The target is a type II toxin-antitoxin system RelE/ParE family toxin from Pseudomonadota: MKLVWLPAARRTRTALIEYIAKDSLAAALDQLSEIQNQVRNLEDHPEMGRVGRVSNTRELVVARTSFLIIYRIRHKARQIEILRVIHGAQRWPPKK

The starting design is a helical minibinder of 63 residues: MDLSKYSFKELVKIFGDESAEEGYEEAMKEAGSKDAYKIFSSLDKEDKELMKKLALLHYLRNN

Predicted starting complex, target first:
Amino acid sequence: MKLVWLPAARRTRTALIEYIAKDSLAAALDQLSEIQNQVRNLEDHPEMGRVGRVSNTRELVVARTSFLIIYRIRHKARQIEILRVIHGAQRWPPKK
Amino acid sequence: MDLSKYSFKELVKIFGDESAEEGYEEAMKEAGSKDAYKIFSSLDKEDKELMKKLALLHYLRNN
Repeated sequence: MKLVWLPAARRTRTALIEYIAKDSLAAALDQLSEIQNQVRNLEDHPEMGRVGRVSNTRELVVARTSFLIIYRIRHKARQIEILRVIHGAQRWPPKK
Repeated sequence: MDLSKYSFKELVKIFGDESAEEGYEEAMKEAGSKDAYKIFSSLDKEDKELMKKLALLHYLRNN
């Protein structure tokens, strides 16, 4: 299946990388690598993440990081849409 | 002054191409040979500019 990064996922990934880079640029690059490598596995294993807290989503724990990938499977389009990158301690879904 | 609010292009205008290049090279050397260049080369344009900006900011704080 094809991987698609939605705008909100790109923005949240950027914010997390900026936060880490304040302490260590090397750590920011390493964790970006972990995200890219493990999210790529979804192309071949779309259901490897757990069933998400939000209907019609799944959640991938990024091993060796504190990050969680919120994604959904678009079966007809043969796409995996990455919706958000969040820190595991963040509230998800956002409070209303 | 909070330099983090400027774009990479704005920071290059202020501090010059040489500082941007030195910041990038220092960041790649600091990250070591653990696929740092491979990871960077695989980033899209937006993420490349982000990493260059962060490298320049790091360089400026240490020099």

The site lies on the target's helices. Its nonpolar residues are Ile17, Ala21, Leu25, Ala26, Ala28, Leu29 and Leu32, and its polar or charged ones are Arg10, Arg13, Thr14, Glu18, Asp30, Ser33 and Gln36. All structures and binding outcomes described here come from computation, not from measurement. Each mutant is made from the baseline, the best design so far, and is compared with it.

What happens when the starting design takes L43K, D47K and A55M together?

The mutant is predicted to bind more weakly, and the baseline stays. In the starting design, the binder's loop residue Leu43 rests against target Leu32. On the binder's fourth helix, Asp47 forms a salt bridge with target Arg13, and Ala55 grazes target Leu25. The mutant cannot be placed reliably on the target, so its contacts are unknown. Lysine plausibly suits neither a leucine neighbor nor a positively charged arginine, but no single substitution can be blamed.

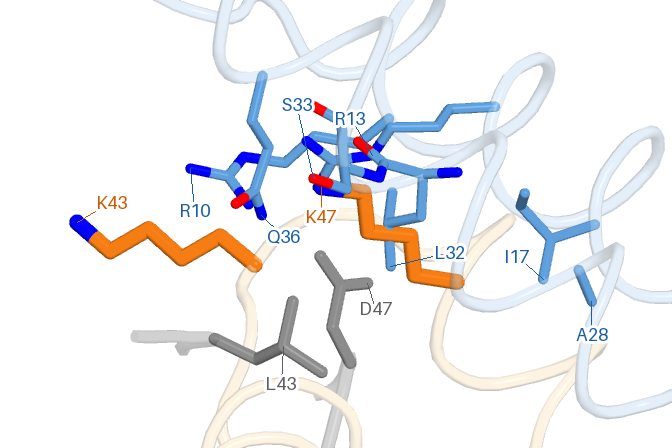
D47K and L43K are overlaid on the baseline pose near target Arg13, Leu32 and Gln36, with old side chains in gray, new ones in orange and target residues in blue. In every panel, a dashed line is a polar contact in that particular model; some don't hold up in repeat predictions, and the text doesn't count them.

How does D47K fare alongside L43I and R61E?

This combination is also expected to hurt and is dropped. Again, no dependable pose emerges. Isoleucine keeps binder position 43 nonpolar but changes its shape, and binder Arg61 has no lasting target contact to lose. Suspicion falls on the shared D47K, which replaces the partner of target Arg13 with a like charge, although it is not tested alone.

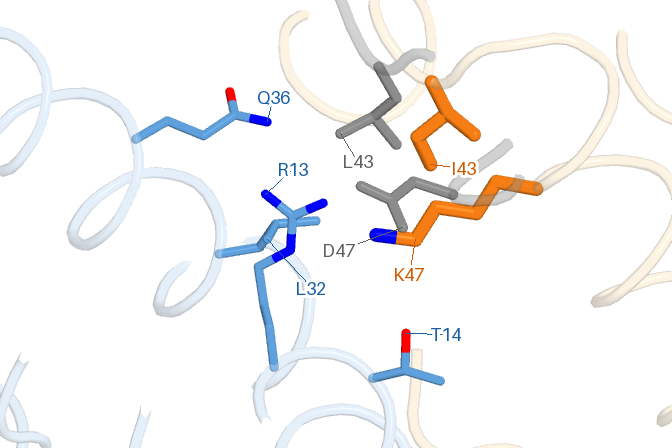
D47K and L43I are overlaid on the baseline pose beside target Arg13, Thr14, Leu32 and Gln36.

What does D47N do by itself?

The modelled interface improves greatly, and this mutant becomes the baseline. Binder Asn47 gives up the salt bridge to target Arg13, lying instead against target Leu32 and hydrogen bonding to Gln36. Binder Ser42 and Asp44 gain backbone hydrogen bonds with that same glutamine, and binder Leu43 takes over from Ile39 against target Ser33. Binder Asp44 loses its salt bridge to target Arg10, and binder Leu50 leaves target Glu18. A neutral amide probably sits beside a leucine more easily than a carboxylate does, and it can donate hydrogen bonds as well as accept them.

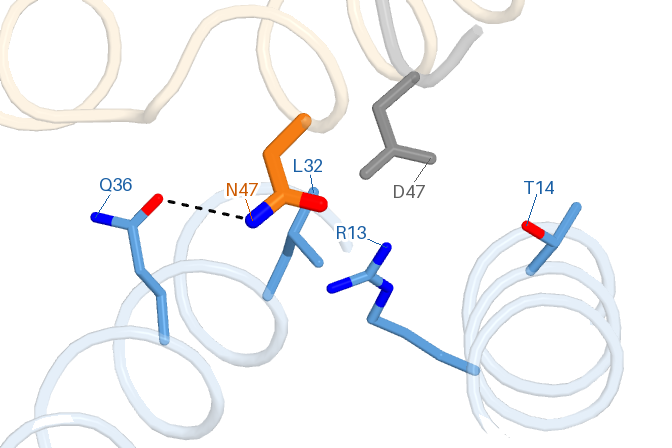
D47N is shown with target Arg13, Thr14, Leu32 and Gln36.

What follows from S42A, on the binder's third helix?

Predicted binding is about the same, so the baseline keeps its serine. Binder Ala42 makes the same backbone hydrogen bond with target Gln36 as Ser42 does, which suggests that the side-chain hydroxyl contributes little.

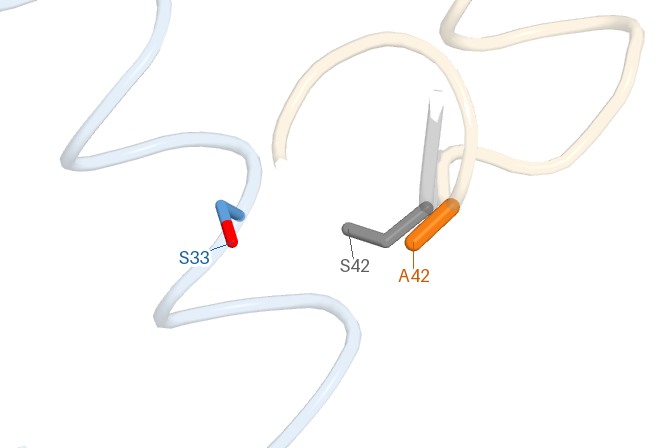
S42A is shown with target Ser33.

How does the design respond to A27M, on its second helix?

It is predicted to bind more tightly, and A27M is carried forward. Binder Ala27 only just reaches target Leu25, whereas methionine packs against it. Binder Glu30 also gains contact with that leucine and a hydrogen bond to its backbone. The longer, flexible side chain likely covers nonpolar surface that alanine leaves open.

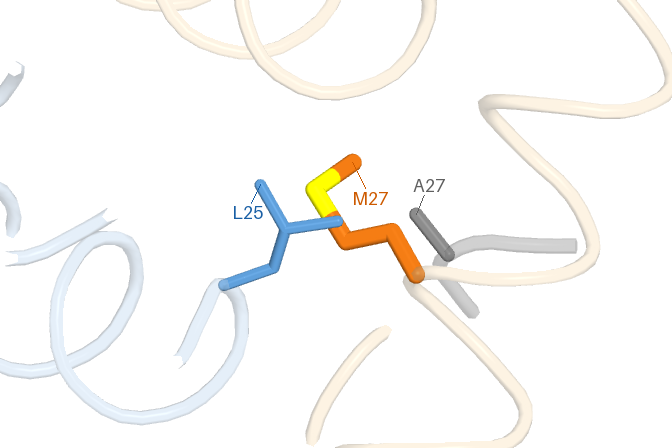
A27M is shown with target Leu25.

What is the joint effect of A36G, I39K and H58T?

The modelled interface improves, and all three enter the baseline. On the binder's third helix, Lys39 keeps the contact that isoleucine makes with target Leu29 and extends to target Asp30 and Ser33, forming a salt bridge with the aspartate. Binder position 36 still brushes target Leu29, and Thr58 meets target Leu25 as histidine does, while binder Phe40 loses its contact with Leu29. Lysine is an appealing explanation, with a hydrocarbon stem for the leucine and a charged tip for the aspartate, but its share cannot be separated from the others.

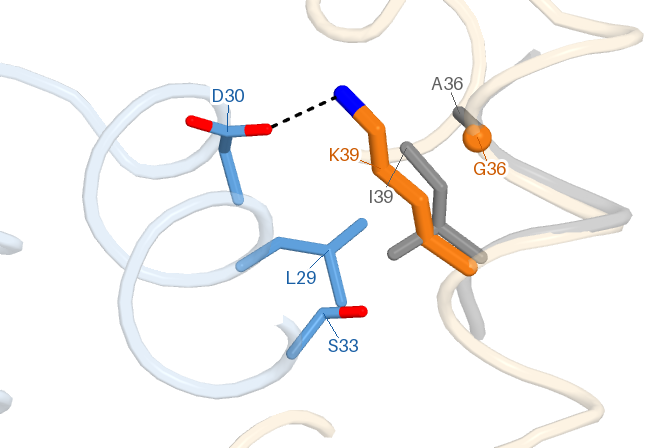
I39K and A36G are shown with target Leu29, Asp30 and Ser33.

What comes of L43A in the binder's loop?

The mutant is predicted to bind far more weakly, so leucine stays. Binder Leu43 lies against target Leu32 and Ser33, while alanine merely skims Gln36. Elsewhere, binder Met27, Ala31 and Lys39 lose their packing with target Leu25, Ala26 and Leu29, respectively. New contacts, including a salt bridge from binder Lys53 to target Glu18, do not compensate. The leucine's bulk appears to help seat the whole binder.

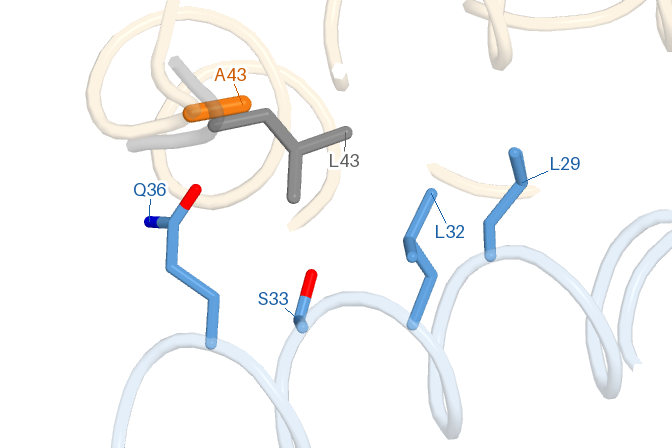
L43A is shown with target Leu29, Leu32, Ser33 and Gln36.

What about S42K, L43K and L50E in combination?

The modelled interface deteriorates sharply, and none is kept. In the baseline, binder Ser42 has its backbone hydrogen bond with target Gln36, Leu43 covers target Leu32 and Ser33, and Leu50 covers target Thr14 and Ile17. The mutant has no trustworthy pose to compare. Replacing two packing leucines with charged residues is a likely cause, since charges are costly to remove from water.

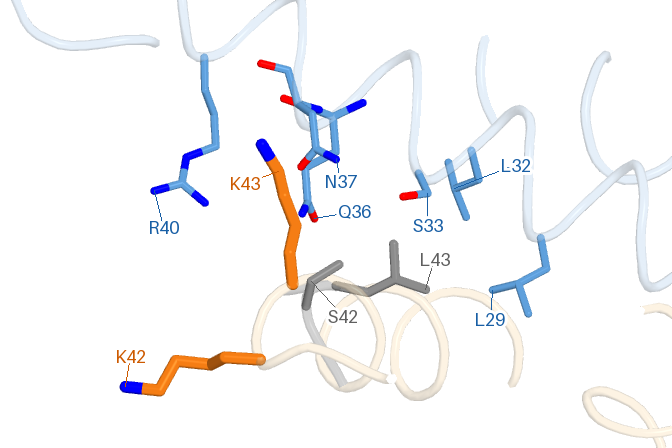
L43K and S42K are overlaid on the baseline pose near target Leu29, Leu32, Ser33 and Gln36.

How do E30Y, L50T and T58N affect the design?

Together they are expected to hurt, and the baseline stands. Binder Thr50 only brushes target Thr14 and Ile17, where leucine packs, and Asn58 similarly loosens the contact with target Leu25. Binder Tyr30 retains glutamate's faint touch on target Ala26 but not on Leu25, and binder Ala31 slips off Ala26. Thinner packing may explain the result, despite gains such as a hydrogen bond from binder Asn47 to target Arg13.

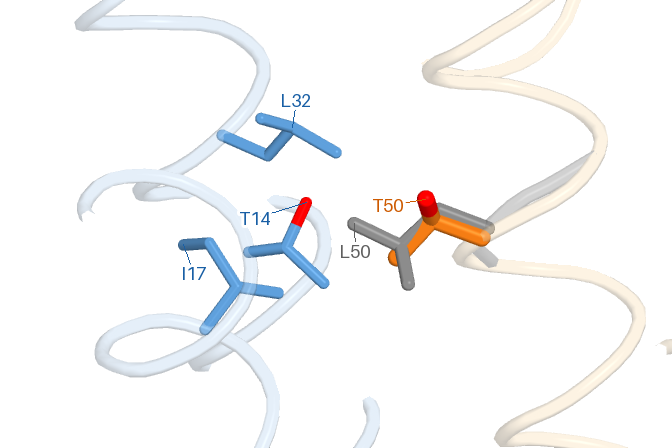
L50T is shown with target Thr14, Ile17 and Leu32.

And what do L50V, L54A and T58K do together?

Predicted binding hardly changes, and the mutant is not adopted. Binder Val50 keeps target Ile17 and trades Thr14 for Leu32, while Lys58 still lies against target Leu25. Binder Leu54 packs against target Ile17, Glu18 and Ala21, but alanine makes only glancing contact with Glu18, Ala21 and Leu25. New contacts from binder Glu46, Asn47 and Lys53 to target Arg10, Arg13 and Glu18 may offset that loss. Smaller nonpolar residues at binder positions 50 and 54 seem tolerable, at least in this combination.

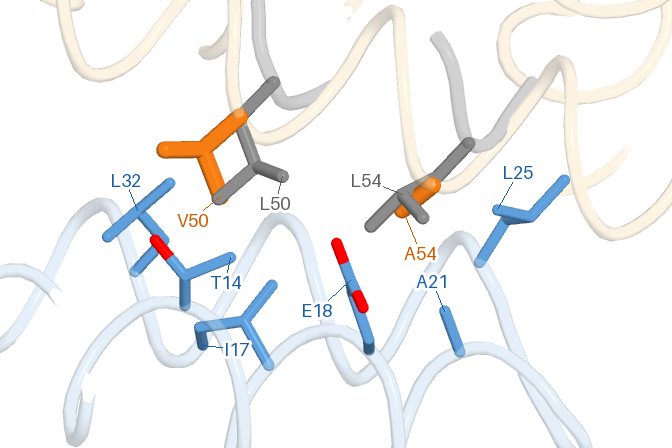
L50V and L54A are shown with target Thr14, Ile17, Glu18, Ala21, Leu25 and Leu32.

What is the result of L43H alone?

It is expected to hurt badly and is discarded. Binder Leu43 fits against target Leu32 and Ser33, but with histidine the binder's placement becomes uncertain. Histidine has bulk, yet its ring is flat and polar. Taken with L43A, this suggests that the position needs both the size and the nonpolar character of leucine.

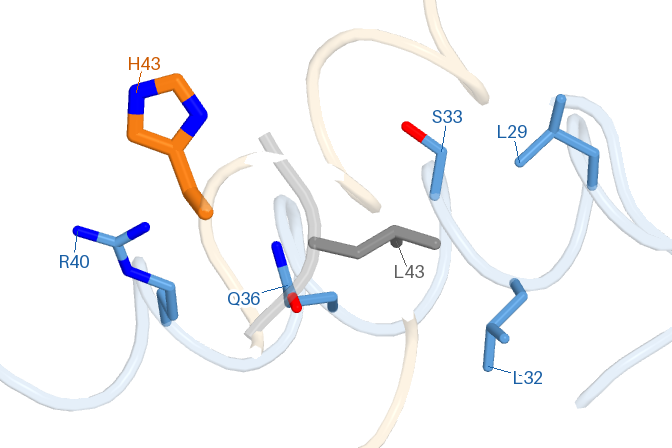
L43H is overlaid on the baseline pose near target Leu29, Leu32, Ser33 and Gln36.

How does L54G, on the binder's fourth helix, turn out?

The mutant is predicted to bind much more weakly, and Leu54 is retained. Glycine has no side chain to offer target Ile17, Glu18 and Ala21, and no reliable pose is found. Because alanine is tolerated here in combination, lost packing may be only part of the reason. Glycine also tends to destabilize helices, whereas alanine favors them.

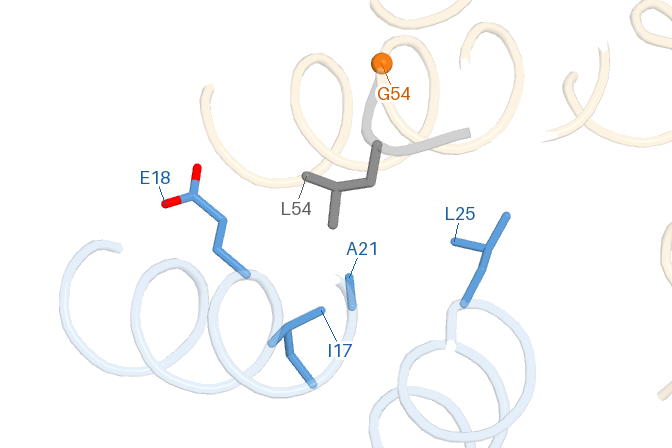
L54G is shown with target Ile17, Glu18, Ala21 and Leu25.

What does A55F do at the next position along?

The modelled interface deteriorates markedly, so alanine stays. Binder Phe55 packs against target Leu25, which Ala55 scarcely reaches, and binder Glu46, Asn47 and Lys53 gain contacts with target Arg10, Arg13 and Glu18. These gains do not explain the outcome. The large ring might crowd its neighbors or shift the helix, but that is conjecture.

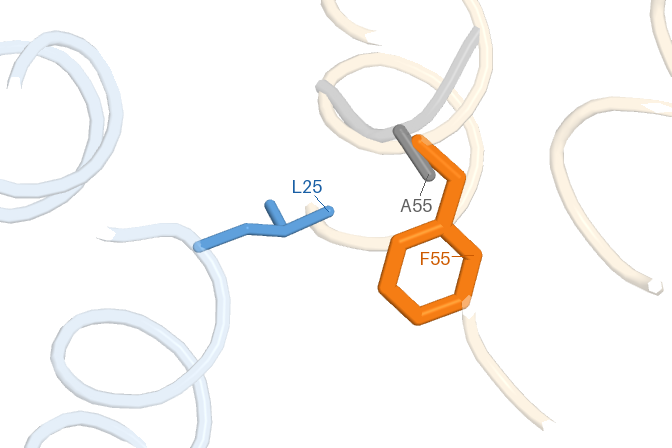
A55F is shown with target Leu25.

Where do K39I, N47D and L54V leave the design?

It is predicted to bind more weakly, and the baseline is unchanged. Binder Ile39 keeps target Leu29 but loses Ser33 and the salt bridge to Asp30. Binder Asp47 stays against target Leu32 and pairs with Arg13 again, giving up the hydrogen bond to Gln36. Binder Val54 holds target Glu18 and Ala21 but misses Ile17. The first two substitutions restore starting residues, so the result agrees with the earlier gains, though valine may contribute too.

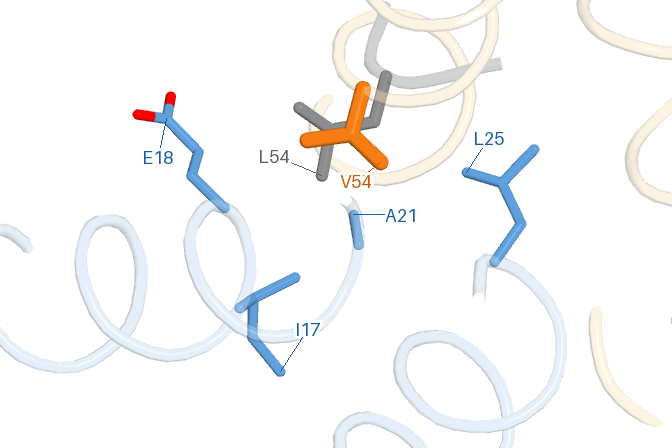
L54V is shown with target Ile17, Glu18, Ala21 and Leu25.

What happens with the charge changes K13E, E22K and S42K?

Predicted binding stays roughly level, and none is carried forward. Binder positions 13 and 22, on the first and second helices, have no persistent target contact before or after. Binder Lys42 preserves the backbone hydrogen bond with target Gln36, although Lys39 loses touch with target Ser33. As with S42A, the side chain at position 42 seems to matter little.

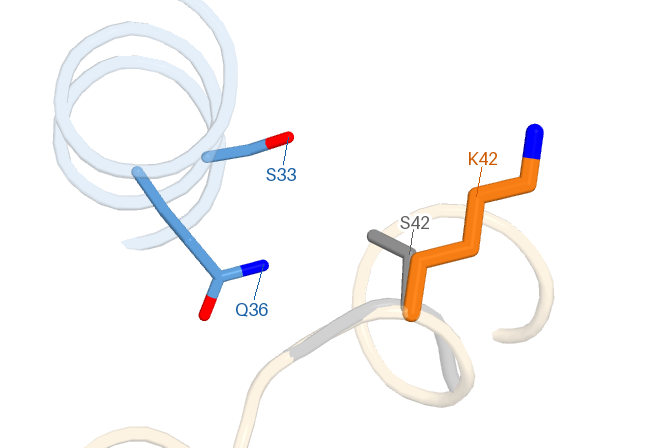
S42K is shown with target Ser33 and Gln36.

What effect does K53G have?

It is expected to hurt, and lysine remains. Binder Lys53 makes only slight contact with target Glu18, and glycine makes no steady contact at all. So small a loss hardly explains the result. Glycine may loosen the fourth helix, or the lysine's charge may attract the glutamate from a distance.

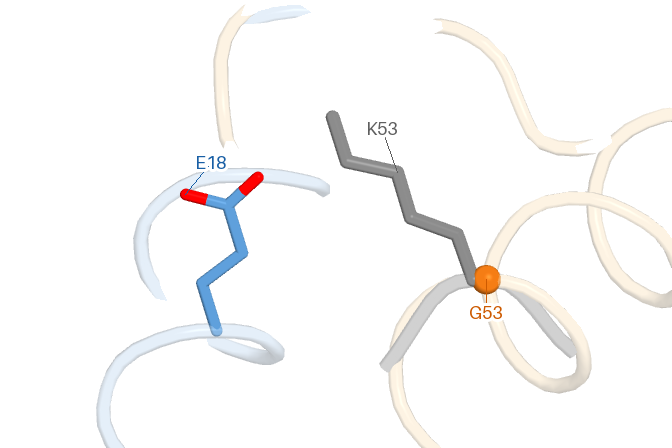
K53G is shown with target Glu18.

How does a mutant carrying E30M, M51F and T58V compare?

It is predicted to bind far more weakly and is set aside. Binder Met51 nestles among target Ala28, Leu29 and Leu32, whereas phenylalanine meets Leu25 and Leu29. Binder Val58 only grazes target Ala21 and Leu25, in place of threonine's packing on Leu25, and Met30 loses glutamate's light contact with target Leu25 and Ala26. A rigid ring may follow this surface less well than flexible methionine, but M51F is not tested separately.

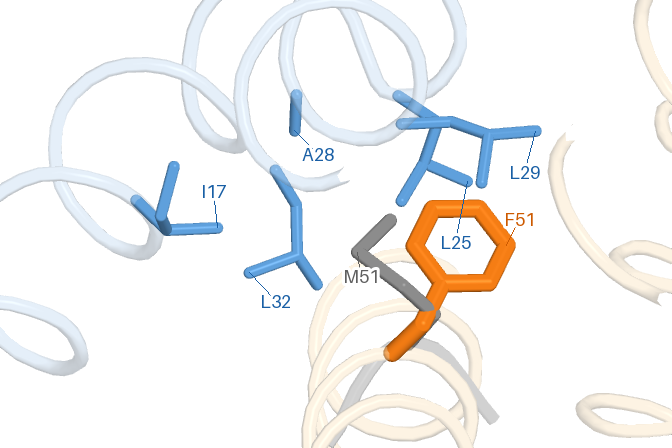
M51F is shown with target Ile17, Leu25, Ala28, Leu29 and Leu32.

What do E30A, S42A and D44S bring about?

The modelled interface deteriorates greatly, and the baseline holds. None of the three new residues contacts the target steadily. The backbone hydrogen bonds linking binder positions 42 and 44 to target Gln36 vanish, as does the light touch of binder Glu30 on target Leu25 and Ala26. Binder Ala31 and Thr58 also lose their packing there. Since S42A alone is neutral, the cause probably lies with E30A, D44S or the combination. Aspartate just before a helix often stabilizes its first turn, so Asp44 may help shape the binder's loop.

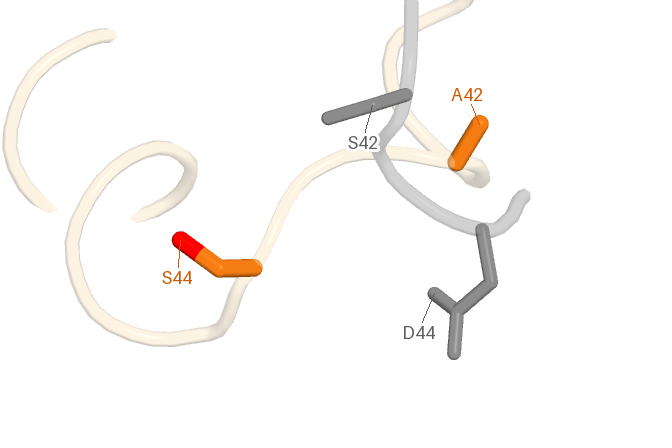
S42A and D44S are shown with the baseline binder overlaid on the new pose, with no target residue near enough to be drawn.

The best design overall carries A27M, A36G, I39K, D47N and H58T. Its interface is modelled with confidence, and it is predicted to bind far more tightly than the starting design.

Its sequence is: MDLSKYSFKELVKIFGDESAEEGYEEMMKEAGSKDGYKKFSSLDKENKELMKKLALLTYLRNN

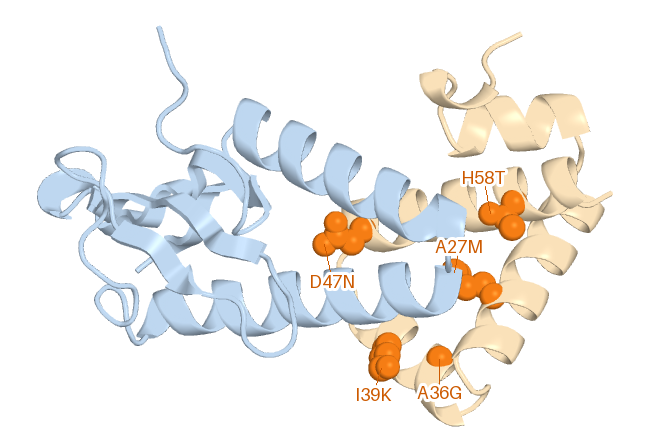
The whole final complex is shown with the target in pale blue, the binder in pale orange and the side chains that differ from the start as orange spheres.

What, then, does this target want from a binder?

The predictions favor well-fitted packing across the target's nonpolar surface. Binder Leu43 covers target Leu32 and Ser33, Met51 covers target Ala28, Leu29 and Leu32, and Leu50 and Leu54 span the target helix from Thr14 to Ala21. Binder Met27 and Thr58 meet target Leu25, with Ala31 against target Ala26. The evidence is clearest for leucine at position 43 and for methionine over alanine at 27, while 50 and 54 accept smaller nonpolar residues in one combination.

Among polar contacts, the predictions favor neutral asparagine at binder position 47, hydrogen bonded to target Gln36 alongside the backbone bonds of positions 42 and 44. Lysine at binder position 39, paired with target Asp30, belongs to a favorable combination, and binder Glu46 supplies the final salt bridge to target Arg13.

The predictions argue against replacing binder Leu43, placing glycine at 53 or 54, or putting a bulky residue at 55. They also disfavor a charge at 47 and, less certainly, polar residues at 50 or an aromatic ring at 51. Extra contacts alone are a poor guide, since several mutants gain a salt bridge and are still predicted to bind more weakly.